# Changing a minibinder against a bacterial DinB-like protein

The target, a bacterial DinB-like domain-containing protein: MLELKLRRHRKNREGVQDQLRTLIRRVHELVAGLDRSTFNRRPGEGEWSVAECLDHLNATARLYLPELTEAIESARREGLTGSRRDGRTLVGRLIAWSMEPPARFRMTTFAETEPDRDLEPEEVVDAFESLHEELIVRINESADLDRKRVKLRSVLDRRLKLSLDDWYAFLAAHARRHVWQAAKALERLEGQ

The starting binder, 63 residues long: VRSRRDRREFLRELRELRREIQQDYRDFVRDNQDFANANPGAALFIVLGYLAALQEISELEAQ

Predicted complex (target, then binder):
């Protein structure tokens, strides 16, 4: 089935923006009606709460958004425009695939994105929406750039350099994974 | 049963995809040598992903 997935990926690829909009709705639904205690309760030792999953995503977006903005501005100064084609690479697709739920590989959280432990539900959800709407704006604003040639380094490991579209796909996949993780945490709490 | 036009288009897309994959690999190696050296497990995962994609394309072309 790689043949069908590769063909769809080139011709009928879903927009990262639509994926992000779906996630914003999902987060509102997930948190709707949760009290602060449930929102912050870990389902087991060493496992993140709903709050921690979402706060980690907010922290990640806060680190990446300034770097994305800088890369877009730099690309405009360099004249890297004139492409509507998909700027993702195979490496970026592999990385995003490894992020998608169910978790296939263990991930390490960097200290810069470690979540806080006692958080206000409305504040976390409002921040999630604001940050991911800003990401959608950045994606739309970069649509006229040659996003495969626009490269930037990981904010978490400067040795890793991927394309602008690879980072958009990564951030969407990473968000899907931790929203899935938050939903699983809530399911376990409700079954207790 | 597929039409002859669909098969020709399909083979053309496979050739284009092969070229893209090969260029992506060269770009990755150029841009990420230090990352790959520091993360040999990740580097292996990526190399195996490239080889698997190229092998699948070759198998599809032979059909």
């Amino acid at each position: 089935m790689l043949e069908l997935k590769l063909r769809r990926h080139r011709k009928n690829r879903e927009g990262v923006q639509d994926q992000l909009r779906t996630l914003i709705r999902r987060v509102h639904e997930l948190v709707a009606g949760l009290d602060r205690s449930t929102f912050n309760r870990r389902p087991g030792e060493g496992e993140w709460s709903v709050a921690e999953c979402l706060d980690h995503l907010n922290a990640t977006a806060r680190l990446y958004l300034p770097e994305l903005t800088e890369a877009i501005e730099s690309a405009r100064r360099e004249g890297l425009t004139g492409s509507r084609r998909d700027g993702r690479t195979l490496v970026g697709r592999l990385i995003a695939w490894s992020m998608e739920p169910p978790a296939r590989f263990r991930m390490t959280t960097f200290a810069e994105t470690e979540p806080d432990r006692d958080l206000e539900p409305e504040e976390v959800v409002d921040a999630f929406e604001s940050l991911h709407e800003e990401l959608i704006v950045r994606i739309n604003e970069s649509a006229d750039l040659d996003r495969k040639r626009v490269k930037l380094r990981s904010v978490l490991d400067r040795r890793l350099k991927l394309s602008l579209d690879d980072w958009y796909a990564f951030l969407a996949a990473h968000a899907r994974r931790h929203v899935w993780q938050a939903a699983k945490a809530l399911e376990r709490l409700e079954g207790q | 049963v597929r039409s002859r036009r669909d098969r020709r288009e399909f083979l053309r897309e496979l050739r284009e995809l092969r070229r893209e994959i090969q260029q992506d690999y060269r770009d990755f190696v150029r841009d990420n040598q230090d990352f790959a050296n520091a993360n040999p497990g990740a580097a292996l995962f990526i190399v195996l992903g490239y080889l698997a994609a190229l092998q699948e394309i070759s198998e599809l072309e032979a059909q």

The binder's two helices meet several parts of the target: the N-terminal segment, a hydrophobic helix running from Leu90 to Ser98, and a lysine- and arginine-rich stretch between Lys148 and Lys161. All structures and binding changes here are computed predictions, not experimental observations. Each design is built on the running best and compared with it.

## E13A + A53V + L60I

In helix 1, the binder's Glu13 forms salt bridges with the target's Arg7 and Lys11. In helix 2, Ala53 grazes the target's Leu2 and Leu90, and Leu60 has no lasting contact.

Predicted affinity decreases, and no reliable pose emerges. Losing the charge pairs could be responsible, as could placing β-branched side chains, which suit helices less well, at 53 and 60.

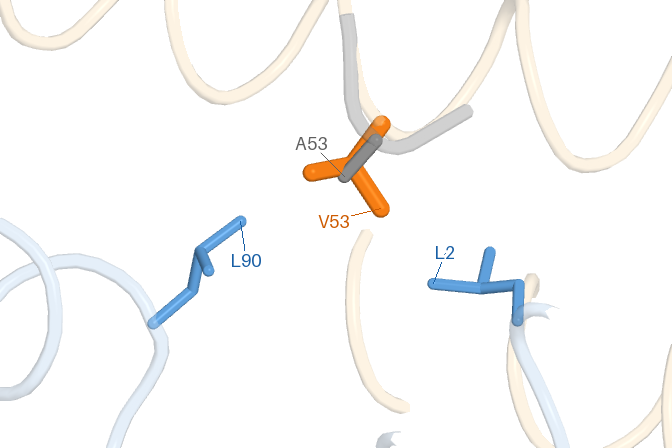
A53V near the target's Leu2 and Leu90, with the old side chain gray, the new one orange and target residues blue. Only one of the repeated predictions is pictured each time, with dashes for its possible hydrogen bonds; some don't hold up in repeat predictions, and the text doesn't count them.

## D31E + A42Y

The binder's Asp31, in helix 1, pairs with the target's Lys151 and rests against Lys161. Ala42, in helix 2, makes no consistent contact.

This design is predicted to bind much more tightly and becomes the running best. Glu31 keeps the salt bridge, while Tyr42 hydrogen-bonds to the target's Ser98 and packs against Ser98 and Met107. The binder's Phe45 and Ile46 also gain contact with the target's Ser98 and Ile95, respectively. Tyrosine plausibly fills unused space, though the longer acid may contribute too.

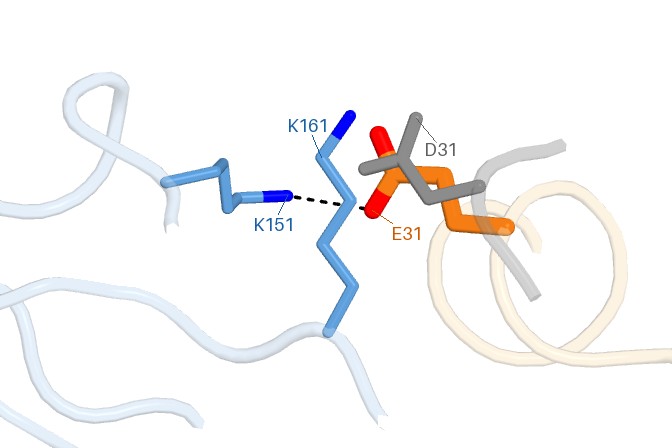
D31E beside the target's Lys151 and Lys161.

## L14F + F28Y + F35I

In the binder's first helix, Leu14 has no regular partner, Phe28 lies against the target's Val91, and Phe35 against its Arg159 and Leu160.

The modelled interaction gets much weaker, with no dependable pose. A hydroxyl at 28 may be unwelcome beside valine, and isoleucine may not replace the flat ring at 35.

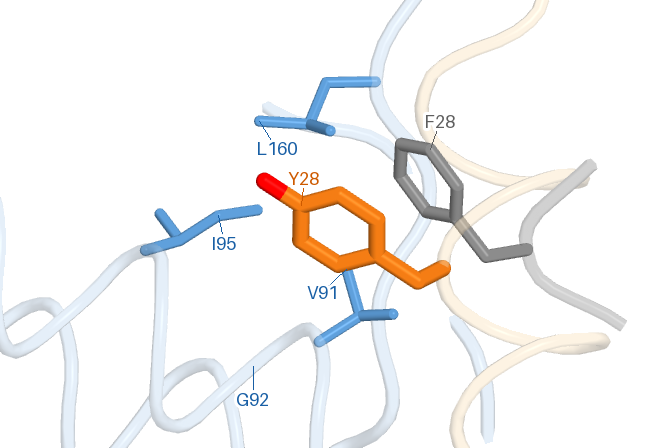
F28Y overlaid on the earlier design's pose, near the target's Val91, Gly92, Ile95 and Leu160.

## F35Q + I46F + A53I

The binder's Phe35 covers the target's Arg159 and Leu160, Ile46 meets its Val91 and Ile95, and Ala53 now sits against its Leu90.

Predicted affinity decreases sharply, and the binder's placement is uncertain. Glutamine gives up hydrophobic surface, while the larger residues at 46 and 53 may crowd the target's helix.

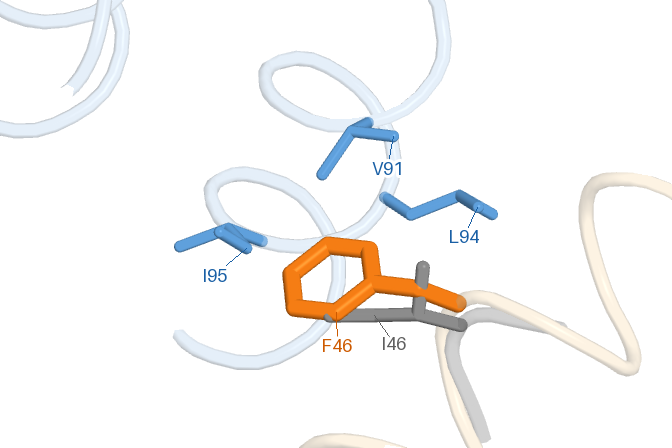
I46F overlaid on the earlier design's pose, with the target's Val91, Leu94 and Ile95.

## Y42H + G49E

Tyr42 of the binder hydrogen-bonds to the target's Ser98 and touches Met107. Gly49, farther along helix 2, just brushes the target's Leu94.

The design scores far below the running best and has no trustworthy pose. Histidine may be too short to stand in for tyrosine, and glutamate would bring bulk and charge next to a leucine.

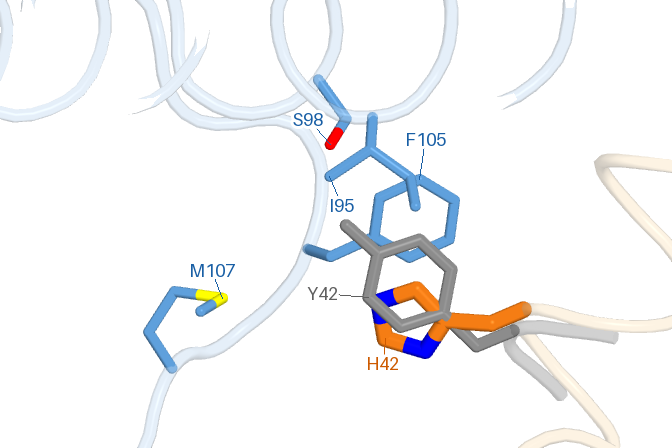
Y42H among the target's Ile95, Ser98, Phe105 and Met107.

## D24E + F35K + F45I

The binder's Asp24 touches the target's Thr89, hydrogen-bonds to the Leu90 backbone and pairs with Lys148. Phe35 lies on the target's Arg159 and Leu160, and Phe45 on its Leu94, Trp97, Ser98 and Phe105.

This variant is predicted to bind far more weakly, and its pose is unresolved. Two aromatic contacts are removed, and a lysine lands near an arginine. Even glutamate at 24 could hurt, since backbone hydrogen bonds depend on precise reach.

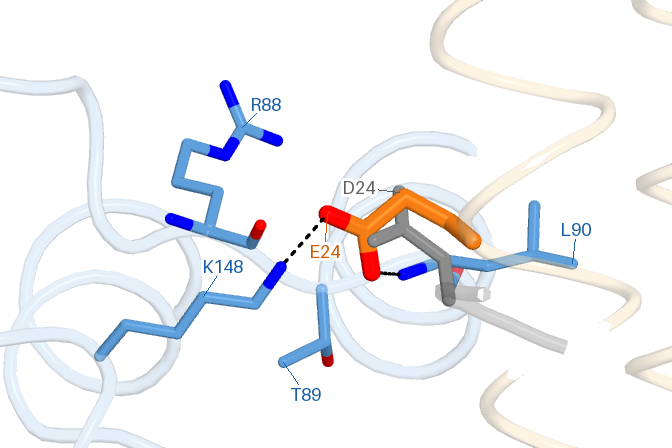
D24E with the target's Arg88, Thr89, Leu90 and Lys148.

## A38V + E56K

The binder's Ala38, late in helix 1, barely reaches the target's Arg159. Glu56, in helix 2, hydrogen-bonds to the backbone of the target's Met1, Leu2 and Glu3.

The modelled interaction gets weaker. Val38 packs against Arg159, but Lys56 only skims Leu2. A carboxylate can accept hydrogen bonds from backbone NH groups and lysine cannot, so that loss probably outweighs any new packing.

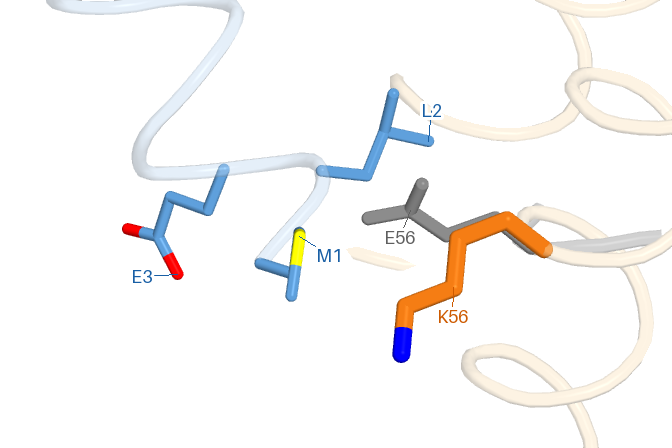
E56K beside the target's Met1, Leu2 and Glu3.

## R2M + N32Y

Arg2, at the binder's N-terminus, has no stable contact. The binder's Asn32 rests on the target's Lys161 and hydrogen-bonds to its backbone.

Predicted affinity decreases greatly, leaving no convincing pose. Position 32 is the likelier cause, because a large ring may not fit so close to the target's main chain.

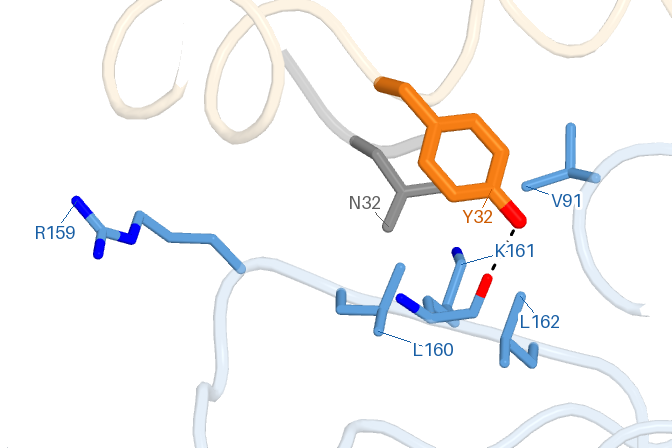
N32Y near the target's Val91, Arg159, Leu160, Lys161 and Leu162.

## N32G + A53F

The binder's Asn32 hydrogen-bonds to the backbone of the target's Lys161, and Ala53 packs against the target's Leu90.

The pair scores well below the running best, without a clear pose. Glycine has no side chain to make that bond and tends to loosen helices. Phenylalanine may overfill position 53, in keeping with the designs carrying valine or isoleucine there, although none changes that position alone.

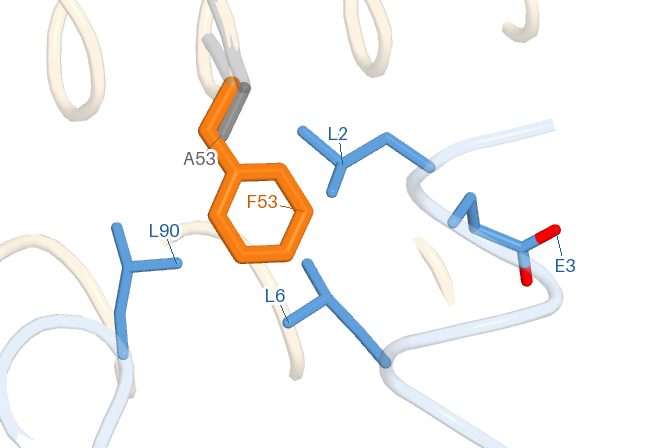
A53F overlaid on the earlier design's pose, near the target's Leu2, Glu3, Leu6 and Leu90.

## E31L + Y42H

The binder's Glu31 forms a salt bridge with the target's Lys151, while Tyr42 contacts the target's Ser98 and Met107.

The modelled interaction becomes much weaker. Leu31 still touches Lys151 but cannot pair with its charge, and His42 has no persistent contact. Both losses probably matter, though their shares cannot be separated.

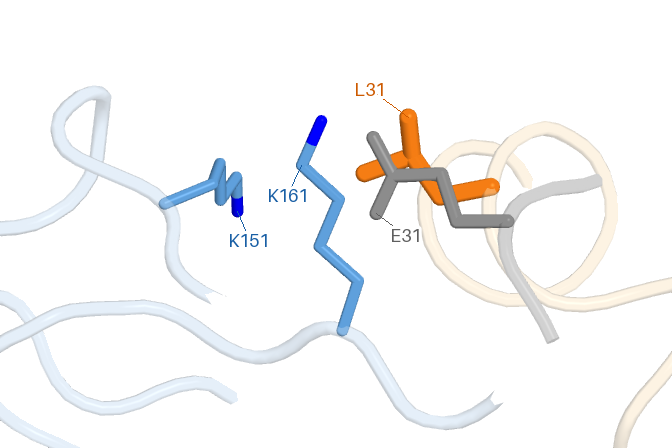
E31L with the target's Lys151 and Lys161.

## E31K + F45W

Glu31 is the binder's charge partner for the target's Lys151. The binder's Phe45 nestles among the target's Leu94, Trp97, Ser98 and Phe105.

A large decrease in predicted affinity follows, and no pose is credible. Lysine at 31 would turn attraction into repulsion, and tryptophan may be too wide for the space at 45.

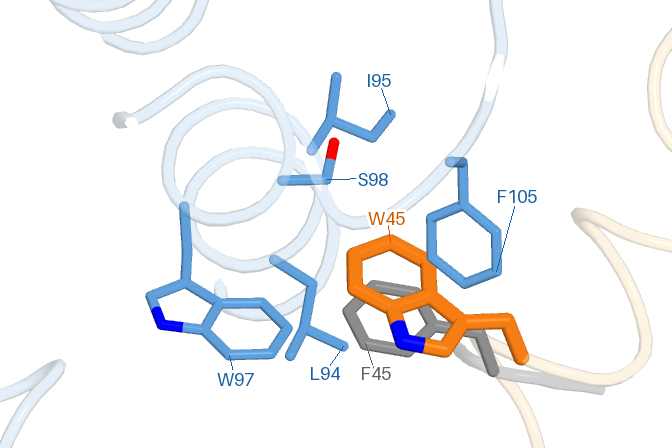
F45W among the target's Leu94, Ile95, Trp97, Ser98 and Phe105.

## I21A + N32S + F45Y

The binder's Ile21 packs against the target's Leu90, Asn32 bonds to the target's Lys161 backbone, and Phe45 occupies the patch around the target's Leu94 and Trp97.

Predicted affinity increases, and all three changes are carried forward. Ala21 barely meets Leu90. Ser32 keeps the backbone bond and touches the target's Leu160, while Tyr45 preserves the ring's packing and adds a hydrogen bond to the Leu94 backbone. Elsewhere, the binder's Glu31 gains a backbone hydrogen bond with the target's Arg153, and its Glu20 loses a salt bridge to the target's Lys148.

Unlike the other replacements at 32 and 45, these two retain the original interactions at a similar size. That may explain the gain, but no change is tested alone.

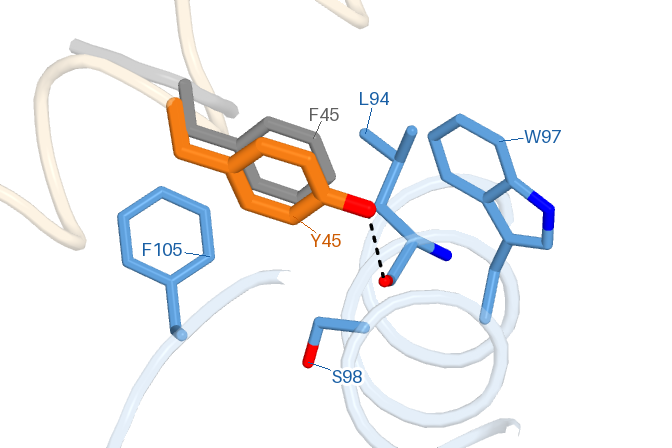
F45Y with the target's Leu94, Trp97, Ser98 and Phe105.

## F10R + E13R

Early in helix 1, the binder's Phe10 now only grazes the target's Arg7, and Glu13 no longer holds its original salt bridges.

The design scores above the running best and replaces it. The binder's Arg10 packs against the target's Leu2, Arg13 lightly touches Met1 and Leu2, and Leu14 also reaches Leu2. The binder's Glu56 leaves the target's Glu3 to pack on Leu4 and hydrogen-bond to the Lys5 backbone. The benefit may come from this rearrangement, which separates two acids, since neither arginine forms a salt bridge with the target.

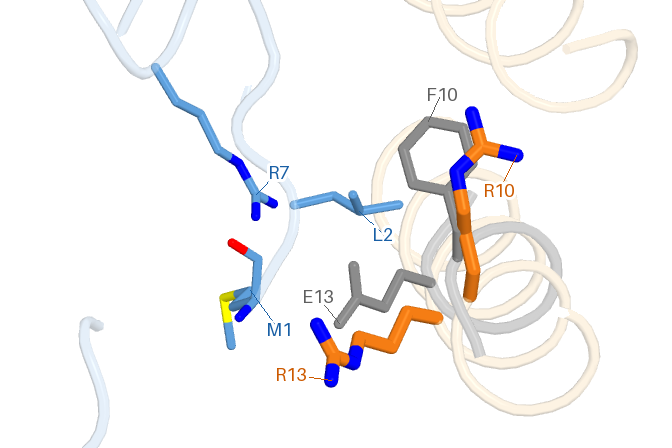
E13R and F10R near the target's Met1, Leu2 and Arg7.

## L17A + A38D

The binder's Leu17 lies against the target's Leu4, and Ala38 sits at the fringe of the target's Arg159.

This design is predicted to bind more weakly. Asp38 forms a salt bridge with Arg159, but Ala17 loses contact, and the binder's Arg10 comes away from the target's Leu2. A salt bridge at the edge, competing with water, may not repay the lost hydrophobic packing.

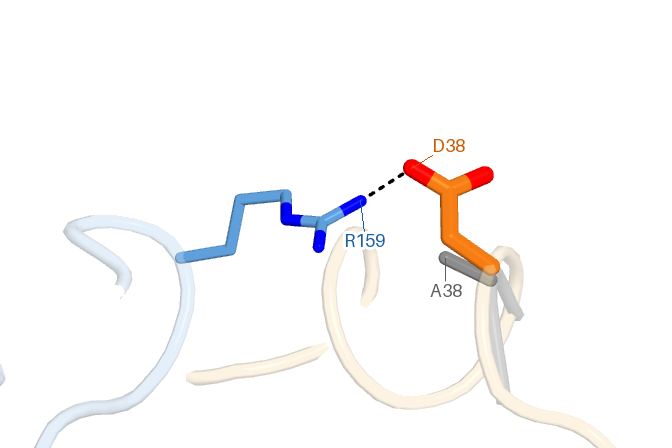
A38D beside the target's Arg159.

## G41S + Y50V

In helix 2, the binder's Gly41 has no steady partner, while Tyr50 packs against the target's Leu90.

The modelled interaction gets far weaker, and the binder finds no settled position. Valine probably falls short of Leu90, although serine could also disturb the start of the helix.

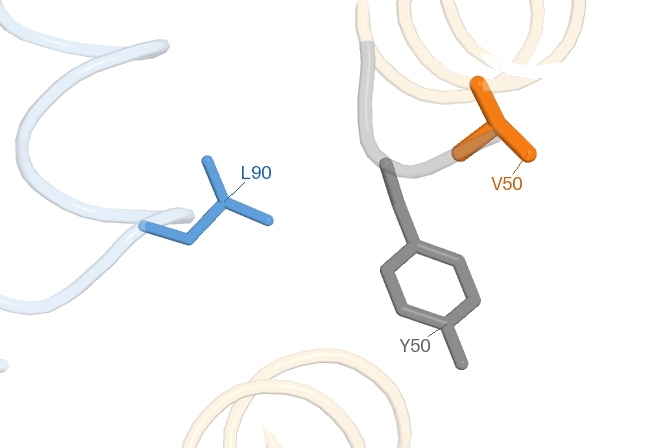
Y50V overlaid on the earlier design's pose, beside the target's Leu90.

## F35M + N39K

The binder's Phe35 spans the target's Asp157, Arg159 and Leu160. Asn39, in the loop between the binder's helices, brushes the target's Asp157.

The result scores far below the running best, with no reliable pose. Like isoleucine, glutamine and lysine before it, methionine lacks a flat ring, which suggests that shape matters at 35. Each of those replacements comes with other changes, however.

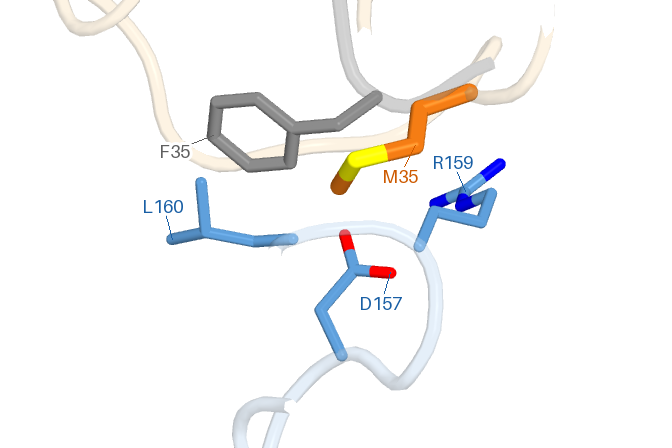
F35M overlaid on the earlier design's pose, with the target's Asp157, Arg159 and Leu160.

## L14W + D27A

The binder's Leu14 touches the target's Leu2, and Asp27 has only slight contact with the target's Lys151.

Predicted affinity decreases. Trp14 holds no contact, Ala27 stays marginal, and the pose shifts. The binder's Glu20 gains a salt bridge to the target's Arg93, but Arg10 loses the target's Leu2, and Tyr42 trades the target's Ser98 for Val91. The bulky ring may displace the binder, though the contacts do not establish the cause.

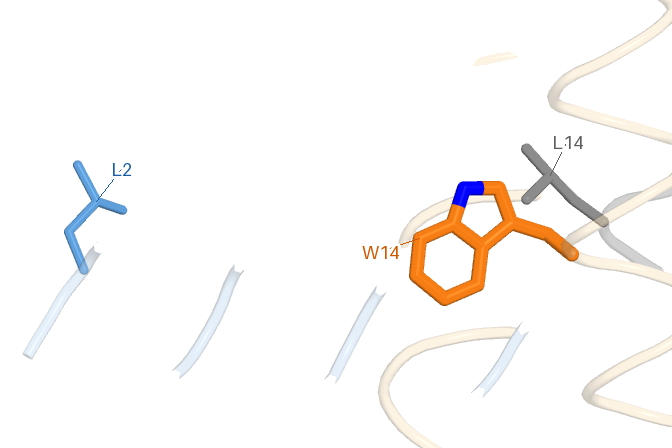
L14W near the target's Leu2.

## What this target wants from a binder

The best design overall carries F10R + E13R + I21A + D31E + N32S + A42Y + F45Y: VRSRRDRRERLRRLRELRREAQQDYRDFVRESQDFANANPGYALYIVLGYLAALQEISELEAQ

It is predicted to bind much more tightly than the starting binder, and its modelled interface is confident.

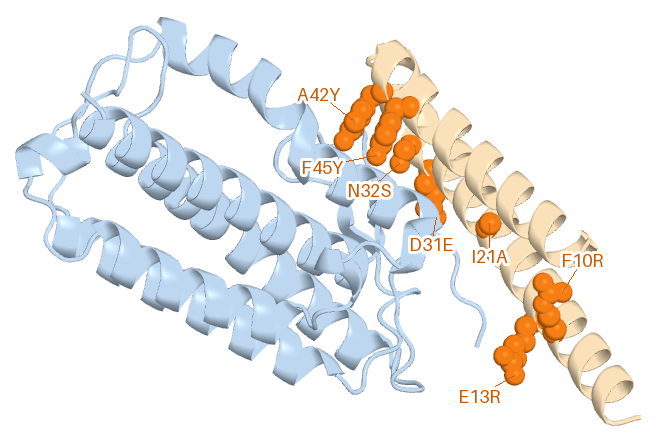
The final complex, with the target pale blue, the binder pale orange and side chains that differ from the start as orange spheres.

Along the target's hydrophobic helix, the predictions favor close-fitting side chains: binder Phe28 and Ile46 at Val91, and Tyr50 and a small Ala53 at Leu90. Tyrosines at 42 and 45 combine packing with hydrogen bonds, to the target's Ser98 and Leu94 backbone respectively.

Toward the target's basic stretch, they favor acids at binder positions 24 and 31, facing Lys148 and Lys151. They also favor a small polar residue at 32 for the target's Lys161 backbone, and phenylalanine at 35 over its Arg159 and Leu160. At the target's N-terminus, the preferred arrangement has binder leucines at 14 and 17, arginines at 10 and 13, and Glu56 bonding to the backbone.

The predictions argue against extra bulk at binder positions 14, 32, 46 and 53, against removing the rings at 35, 45 and 50, and against histidine at 42, tryptophan at 45 or lysine at 31 and 56. Because every design combines changes, each of these preferences remains an inference.